# Tuning a minibinder against a bacterial GP-PDE domain-containing protein

The target is a GP-PDE domain-containing protein from bacteria.

Target sequence: MSHPFLETQLPIAFAHRGGASDAPENTMPAFAKAIELGYTYLETDVHATRDGVLLAFHDDDLSRTCGVAGKISELDYSEVRNARVNGTERIPLLQDIFDAWPEARINIDCKSDAALPPLIEALRLPHVLDKVCVGSFSDKRLSVLRETFGPSLCSSLGPKQVALLRVRSWIGVVKPFEGALAAQIPLKQGPITLTDKRLVDDAHSAGLQVHVWTIDEPDEMEHLLNLGVDGIMTDRPLVLKQILQNKGLWHSPIA

Starting binder sequence: DIAEPLAAVLPADLDDPAAKEAFKEFLDELDIDDEESAEALEELLEDNPNALEVFREYRRKKQ

Co-folded model of the target and the binder:
Amino acid sequence: MSHPFLETQLPIAFAHRGGASDAPENTMPAFAKAIELGYTYLETDVHATRDGVLLAFHDDDLSRTCGVAGKISELDYSEVRNARVNGTERIPLLQDIFDAWPEARINIDCKSDAALPPLIEALRLPHVLDKVCVGSFSDKRLSVLRETFGPSLCSSLGPKQVALLRVRSWIGVVKPFEGALAAQIPLKQGPITLTDKRLVDDAHSAGLQVHVWTIDEPDEMEHLLNLGVDGIMTDRPLVLKQILQNKGLWHSPIA
Amino acid sequence: DIAEPLAAVLPADLDDPAAKEAFKEFLDELDIDDEESAEALEELLEDNPNALEVFREYRRKKQ
Repeated sequence: MSHPFLETQLPIAFAHRGGASDAPENTMPAFAKAIELGYTYLETDVHATRDGVLLAFHDDDLSRTCGVAGKISELDYSEVRNARVNGTERIPLLQDIFDAWPEARINIDCKSDAALPPLIEALRLPHVLDKVCVGSFSDKRLSVLRETFGPSLCSSLGPKQVALLRVRSWIGVVKPFEGALAAQIPLKQGPITLTDKRLVDDAHSAGLQVHVWTIDEPDEMEHLLNLGVDGIMTDRPLVLKQILQNKGLWHSPIA
Repeated sequence: DIAEPLAAVLPADLDDPAAKEAFKEFLDELDIDDEESAEALEELLEDNPNALEVFREYRRKKQ
């Protein structure tokens, strides 16, 4: 099954949180640098304030990247807006990213229940569903999103579906998944290798693309490309670009 | 180390009724419909005797 988000020459390069190598994660400078390199796919995370403002931000609270206390979902935006990532950068609204790069394709991880209603409203805006893929570590949040938008939504497998894919692959069973178009998975989870050749082949037979996060080492990038994965999410966007260019696989219309 | 993959999807203690029911729901969604696949799953469970017994009981009830 296809969706405009996935219609591109493979493999896809995603700038994970905008690529943290030269700018703070999930900030407008990080996203801008990835776009300047020629990336057409960005990845980000969303949380919402108590009053429903949807932010590009990974953690539940402000402490790690902003150095101040507070869970985002327990604060109004007026309390959050003055926080600075790495002491310098504003926390972006998701809408800031859409406004700045309307042609970019955005992979969005819905990180909290508070983010779900404003994310749904953002997805209703014109042309947004075609340019977004949504994932979450909550099967319940994904179920709500899929019920709301049906086949117009591009989504990735939730944790239960990843477990089904992995176990089915081990026992030689291939069955399709409803509602999802991609397995977006790490190379390993604990002692378990998730992304091996058999799982990639079986995901493809089930109609899924395989996107692997977060891959920053050149030898792991090479390994995954040899396995036939359909995308790589990285914090080091220049490194991945150079590997793809050397293999003749860099397909950016801008540069 | 085949038993460790199932530890990532199973509760450690299937004596908890909620954990046992979650495992049965997983088995329903896994949807094993042939003997070869069922034997492969039993092999994966061999180091988790509680899960193996739940699976064997599950198979008997599905016949």

All structures and binding outcomes described here are computed predictions, not measurements.

## The hydrophobic center and its rim

The first candidate changes the binder by Leu30Gln and Leu41Ala. Predicted affinity falls relative to the starting design, which remains the running best. Leu30, in the binder's second helix, rests against target Leu164, Val167 and Arg168, while Leu41, in the third, only grazes target Ile171. The altered binder has no reliable placement, so its contacts are unknown. A polar amide probably suits this greasy surface poorly, though shortening Leu41 may also matter.

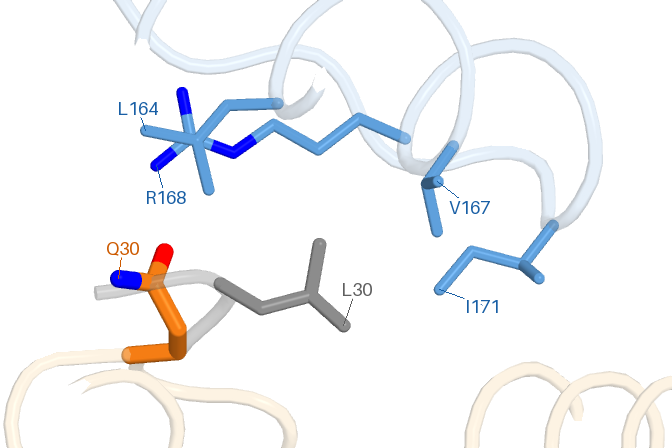
Leu30Gln is overlaid on the earlier pose, with the old side chain gray, the new one orange, and target Leu164, Val167, Arg168 and Ile171 blue. Dashes in these pictures mark polar contacts in a single prediction; only those that persist from model to model count as bonds in the text.

The next candidate combines Glu4Lys, Phe26His and Leu44Gly, and predicted affinity drops. Glu4 has no consistent partner, but Phe26 covers target Ala163, Leu164 and Val167, and Leu44 leans on target Trp170. The new binding position is uncertain. Histidine is more polar than phenylalanine, and glycine has no side chain, so two hydrophobic contacts may weaken at once.

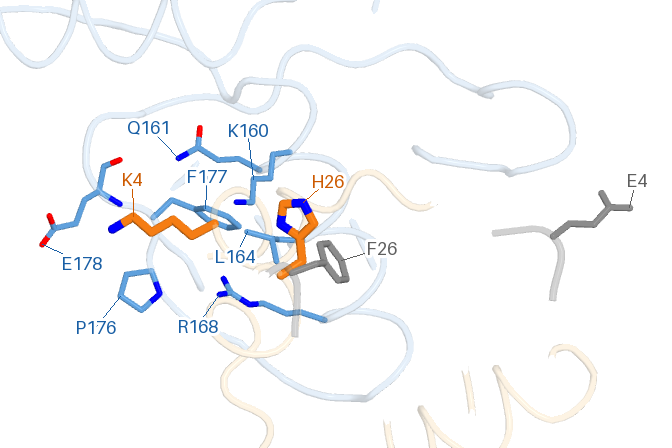
Phe26His and Glu4Lys are superimposed on the earlier pose, with target residues including Lys160, Leu164 and Arg168.

With Leu30His and Ala40Ile, predicted affinity falls. The first change puts a polar ring where leucine meets target Leu164 and Val167. The second enlarges a small third-helix residue already touching target Ile171. Either poor chemistry or crowding could be responsible, and there is no dependable model of the complex to separate them.

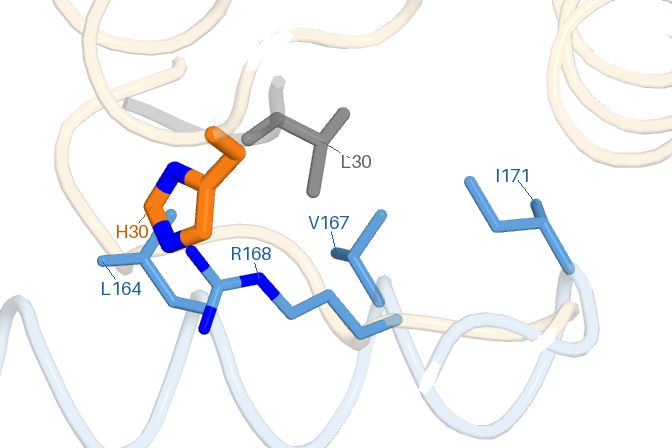
Leu30His is laid over the earlier pose beside target Leu164, Val167, Arg168 and Ile171.

Pairing Phe26Tyr with Asp31Leu lowers predicted affinity. Tyrosine adds a hydroxyl to a ring that lies on nonpolar target residues, where it may lack a hydrogen-bond partner. Leucine removes the salt bridge between Asp31, in the loop after the second helix, and target Lys175. The binder cannot be placed with confidence, and neither change can be singled out.

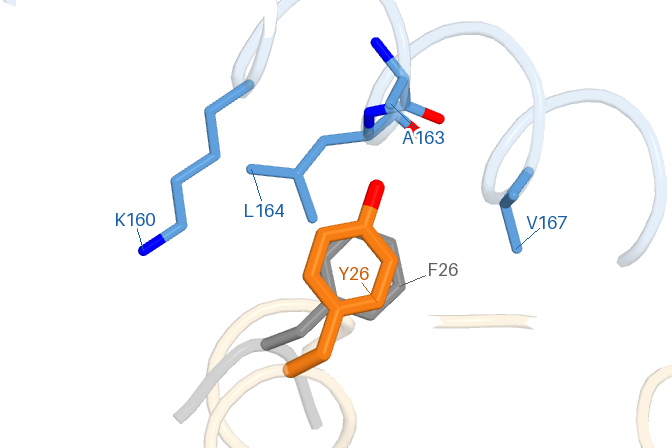
Phe26Tyr is shown with target Lys160, Ala163, Leu164 and Val167.

Glu29Phe and Leu30Gly come next, and predicted affinity declines. Binder Glu29 forms a salt bridge with target Lys160, touches Leu164 and makes a backbone hydrogen bond to Arg168. Phenylalanine cannot keep the charge pair, and glycine strips away the neighboring leucine side chain. Both losses are plausible causes, although the new contacts are unresolved.

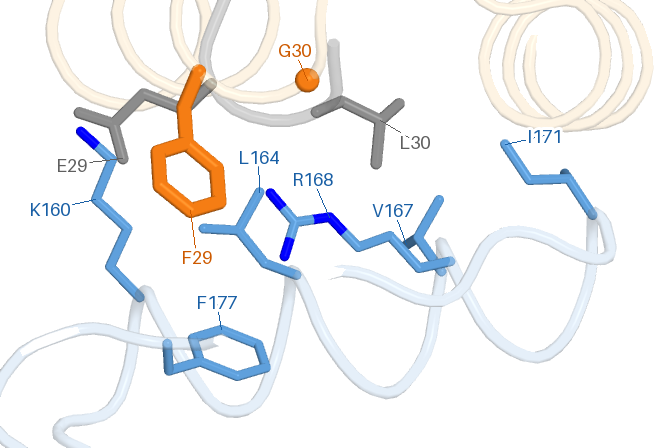
Glu29Phe and Leu30Gly are overlaid on the earlier pose near target Lys160, Leu164, Val167 and Arg168.

For Leu6Tyr with Leu41Lys, predicted affinity falls, leaving the starting design as the running best. The two leucines only brush the target, at Val167 and Ile171 respectively, and the candidate finds no convincing pose. Such light contacts explain little. A bulky ring or a new charge might instead disturb packing between the binder's own helices.

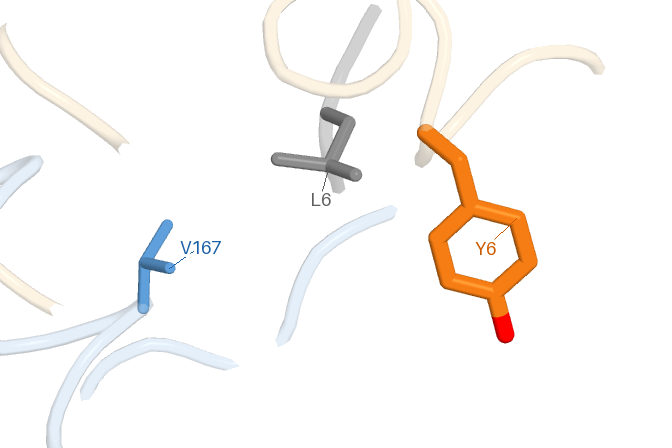
Leu6Tyr is superimposed on the earlier pose next to target Val167.

## The loop after the second helix and the surrounding helices

Asp31Gln is tried alone, and predicted affinity rises sharply. Glutamine gives up the salt bridge to target Lys175 but still lies against that residue, and it adds a hydrogen bond to target Arg168. The binder also shifts: its Leu6 reaches target Trp170, its Leu30 backbone bonds to target Arg168, and its Ser37 bonds to the backbone of target Ile171. The neutral side chain appears to allow a fit worth more than the lost charge pair. This candidate becomes the running best.

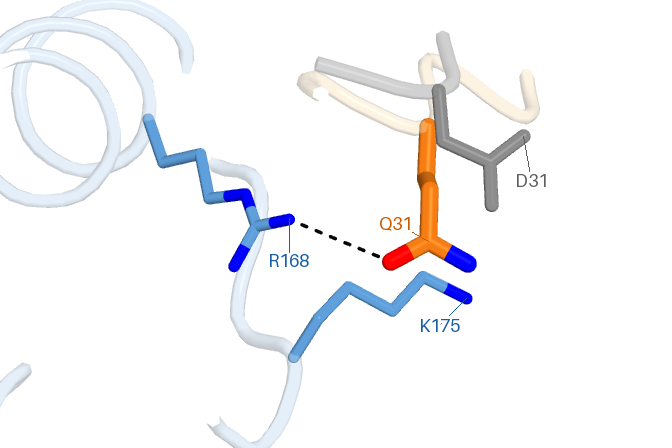
Asp31Gln is shown with target Arg168 and Lys175.

Adding Leu6Met, Glu29Leu and Leu30Asp makes predicted affinity fall steeply. In the running best, these positions meet target Trp170, Lys160 and the Leu164/Val167 patch, respectively. No trustworthy pose emerges after the changes. The likely costs are a lost salt bridge at position 29 and a carboxylate facing nonpolar surface at position 30.

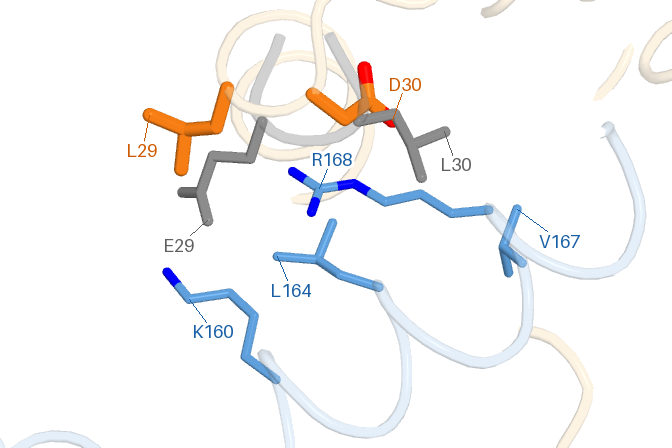
Glu29Leu and Leu30Asp are laid over the earlier pose with target Lys160, Leu164, Val167 and Arg168.

Pro5Tyr with Leu41Met leaves predicted affinity about level. Pro5, in the first helix, sits against target Trp170 and Ile192, whereas tyrosine here merely skims Ala163. Met41 keeps the contact with target Ile171 and adds Val167, but binder Leu6 and Val9 lose touch with target Trp170 and Ala163. Gains and losses may cancel, and neither change is kept.

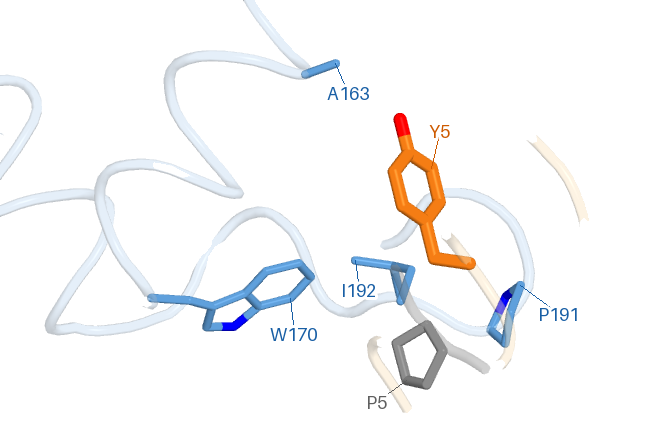
Pro5Tyr appears with target Ala163, Trp170, Pro191 and Ile192.

The next candidate carries Gln31Asp and Asn48Asp. Predicted affinity falls by a wide margin. Aspartate 31 regains its salt bridge with target Lys175 and makes a backbone hydrogen bond to it, yet the pose moves, losing the bonds from position 31 to target Arg168 and from Ser37 to target Ile171. Binder position 48 has no lasting target contact in either form. Given the earlier single change, the return of Asp31 is the likelier cause.

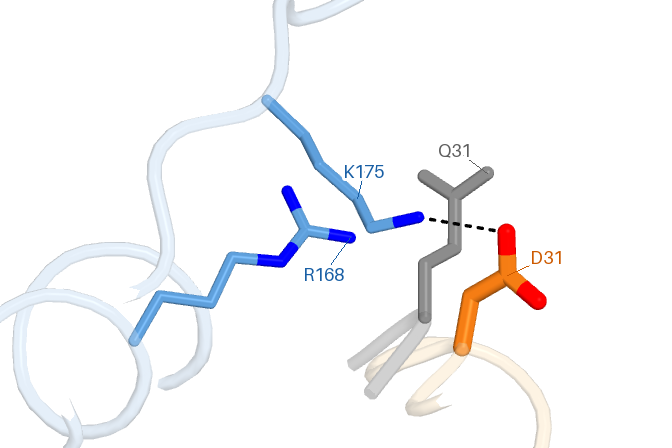
Gln31Asp is drawn beside target Arg168 and Lys175.

## The amino terminus and the edges of the interface

Ile2Val, Pro5Tyr and Asp33Glu together raise predicted affinity, and all three enter the running best. Val2 touches target Trp170, which Ile2 does not steadily reach, while binder Leu6 loses that contact. Tyr5 now spreads across target Arg166, Trp170, Gln189, Pro191 and Ile192, and Glu33 preserves the loop's salt bridge to target Lys175. The broad ring seems well suited to this surface, but its different placement in the earlier Pro5Tyr candidate suggests that it depends on the accompanying changes.

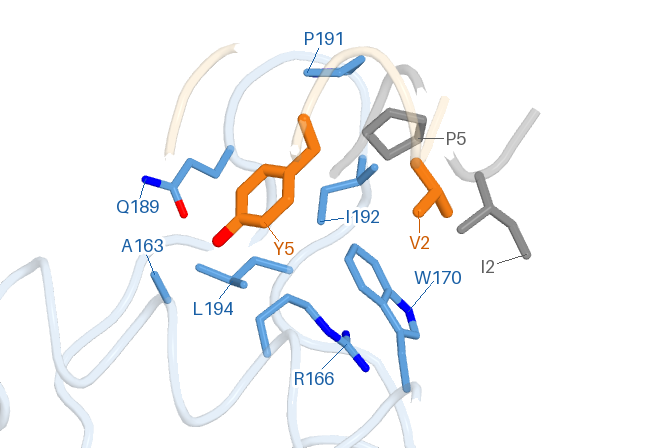
Pro5Tyr and Ile2Val are shown with target residues including Arg166, Trp170, Gln189, Pro191 and Ile192.

With Glu29Asp and Gln31Gly, predicted affinity rises, and both changes carry forward. The shorter Asp29 retains the contacts with target Lys160, Leu164 and Arg168. Gly31 loses glutamine's hydrogen bond and only grazes target Val173 and Lys175, while binder Asp1 gains a backbone-to-backbone hydrogen bond with target Pro191. The glutamine bond is evidently dispensable here, so the earlier gain may owe more to removing aspartate from position 31.

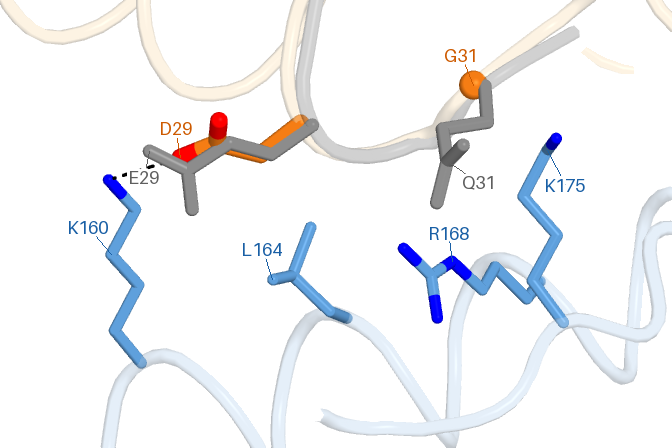
Glu29Asp and Gln31Gly appear with target Lys160, Leu164, Arg168 and Lys175.

A candidate with Tyr5Phe, Asp29Ser and Leu30Gly shows a large fall in predicted affinity. It removes the hydroxyl from the ring lying on target Trp170, the charge paired with target Lys160, and the side chain covering target Leu164 and Val167. Its placement is too uncertain to assign contacts. The result fits the other Leu30 replacements, although none tests that position alone.

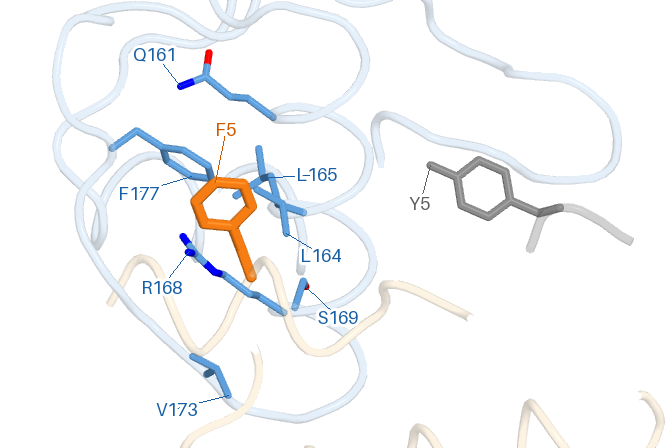
Tyr5Phe is overlaid on the earlier pose, with target residues including Leu164, Leu165, Arg168 and Phe177.

Asp1Ser and Lys24Leu follow, and predicted affinity rises, giving a new running best. Ser1 keeps the backbone hydrogen bond with target Pro191, and position 24, in the second helix, has no regular target partner before or after. The contacts do not explain this gain.

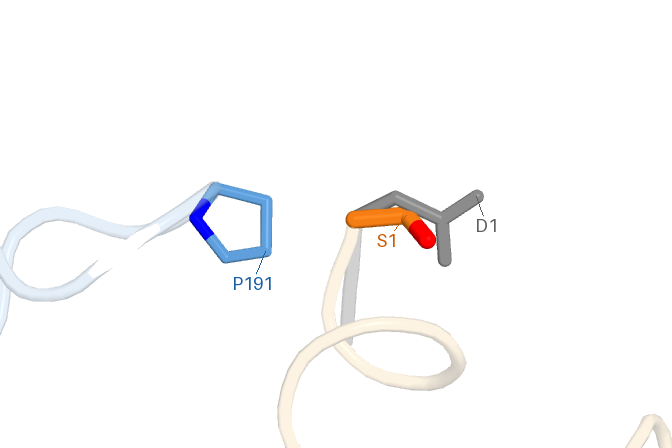
Asp1Ser is shown beside target Pro191.

After Tyr5Asn and Ala40Gly, predicted affinity drops sharply. Asn5 still meets target Trp170 and Ile192 but no longer reaches Arg166 or Gln189, and Gly40 retains only a faint contact with target Ile171. Binder Leu6 regains target Trp170, but Glu4 leaves target Pro191 and Glu25 loses a salt bridge to target Lys160. Both smaller residues probably bury less surface, and glycine may also loosen the third helix.

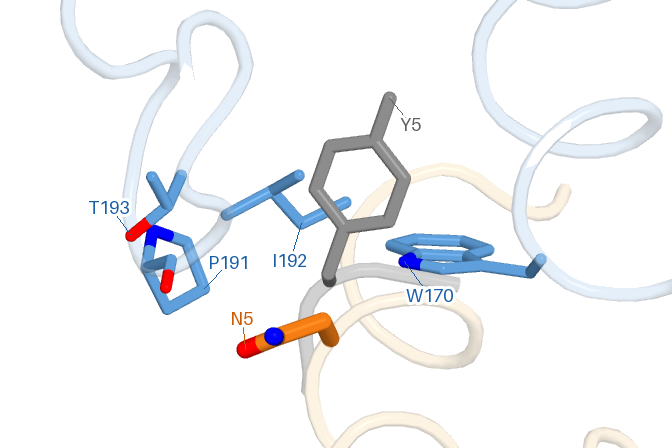
Tyr5Asn is shown with the old binder laid onto the new pose, near target Trp170, Pro191, Ile192 and Thr193.

Asp34Ser with Leu41Met leaves predicted affinity essentially unchanged, so the running best stands. Binder loop position 34 has no steady partner either way. Methionine again extends the contact from target Ile171 to Val167, while the salt bridge between binder Glu25 and target Lys160 disappears. Neither candidate containing Met41 turns its longer reach into a net gain.

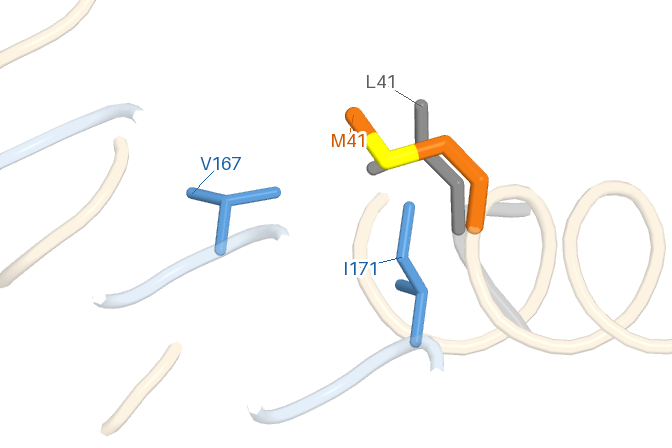
Leu41Met is drawn with target Val167 and Ile171.

## The whole interface

The best design overall carries Asp1Ser, Ile2Val, Pro5Tyr, Lys24Leu, Glu29Asp, Asp31Gly and Asp33Glu. Its predicted affinity is far above that of the starting design, and its interface is modelled with confidence.

Final binder sequence: SVAEYLAAVLPADLDDPAAKEAFLEFLDDLGIEDEESAEALEELLEDNPNALEVFREYRRKKQ

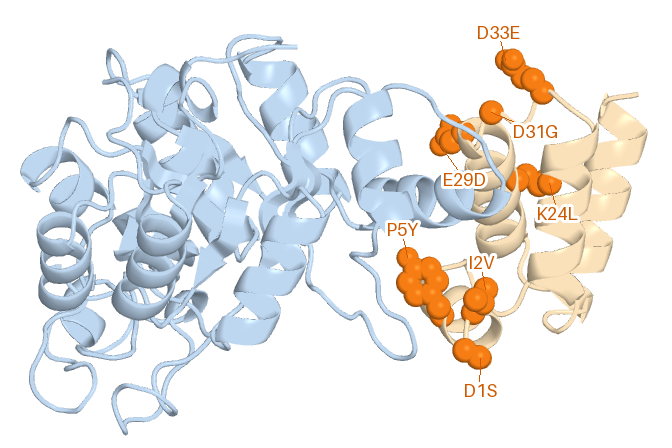
The final complex shows the target in pale blue and the binder in pale orange, with side chains that differ from the start as orange spheres.

The predictions favor a nonpolar binder face over target Ala163, Leu164, Val167, Trp170 and Ile171. Binder Phe26 and Leu30 form its center, supported by Val9, Ala40, Leu41 and Leu44. At the amino terminus, they favor a broad ring at position 5, in the company of Val2, against target Trp170 and the loop around Ile192, with the binder backbone bonding to target Pro191.

Around that face, the favored designs keep acidic side chains at binder positions 29 and 33 for target Lys160 and Lys175, and either aspartate or glutamate makes those pairs. They also keep backbone hydrogen bonds to target Arg168 and a bond from binder Ser37 to target Ile171. Binder position 31 fares better as glutamine or glycine than as aspartate, despite the salt bridge aspartate offers.

The predictions argue against polar residues or glycine at binder position 30, more polar rings at 26, and smaller side chains in place of Tyr5, Ala40 or Leu44, although each of these cautions rests on candidates with several changes.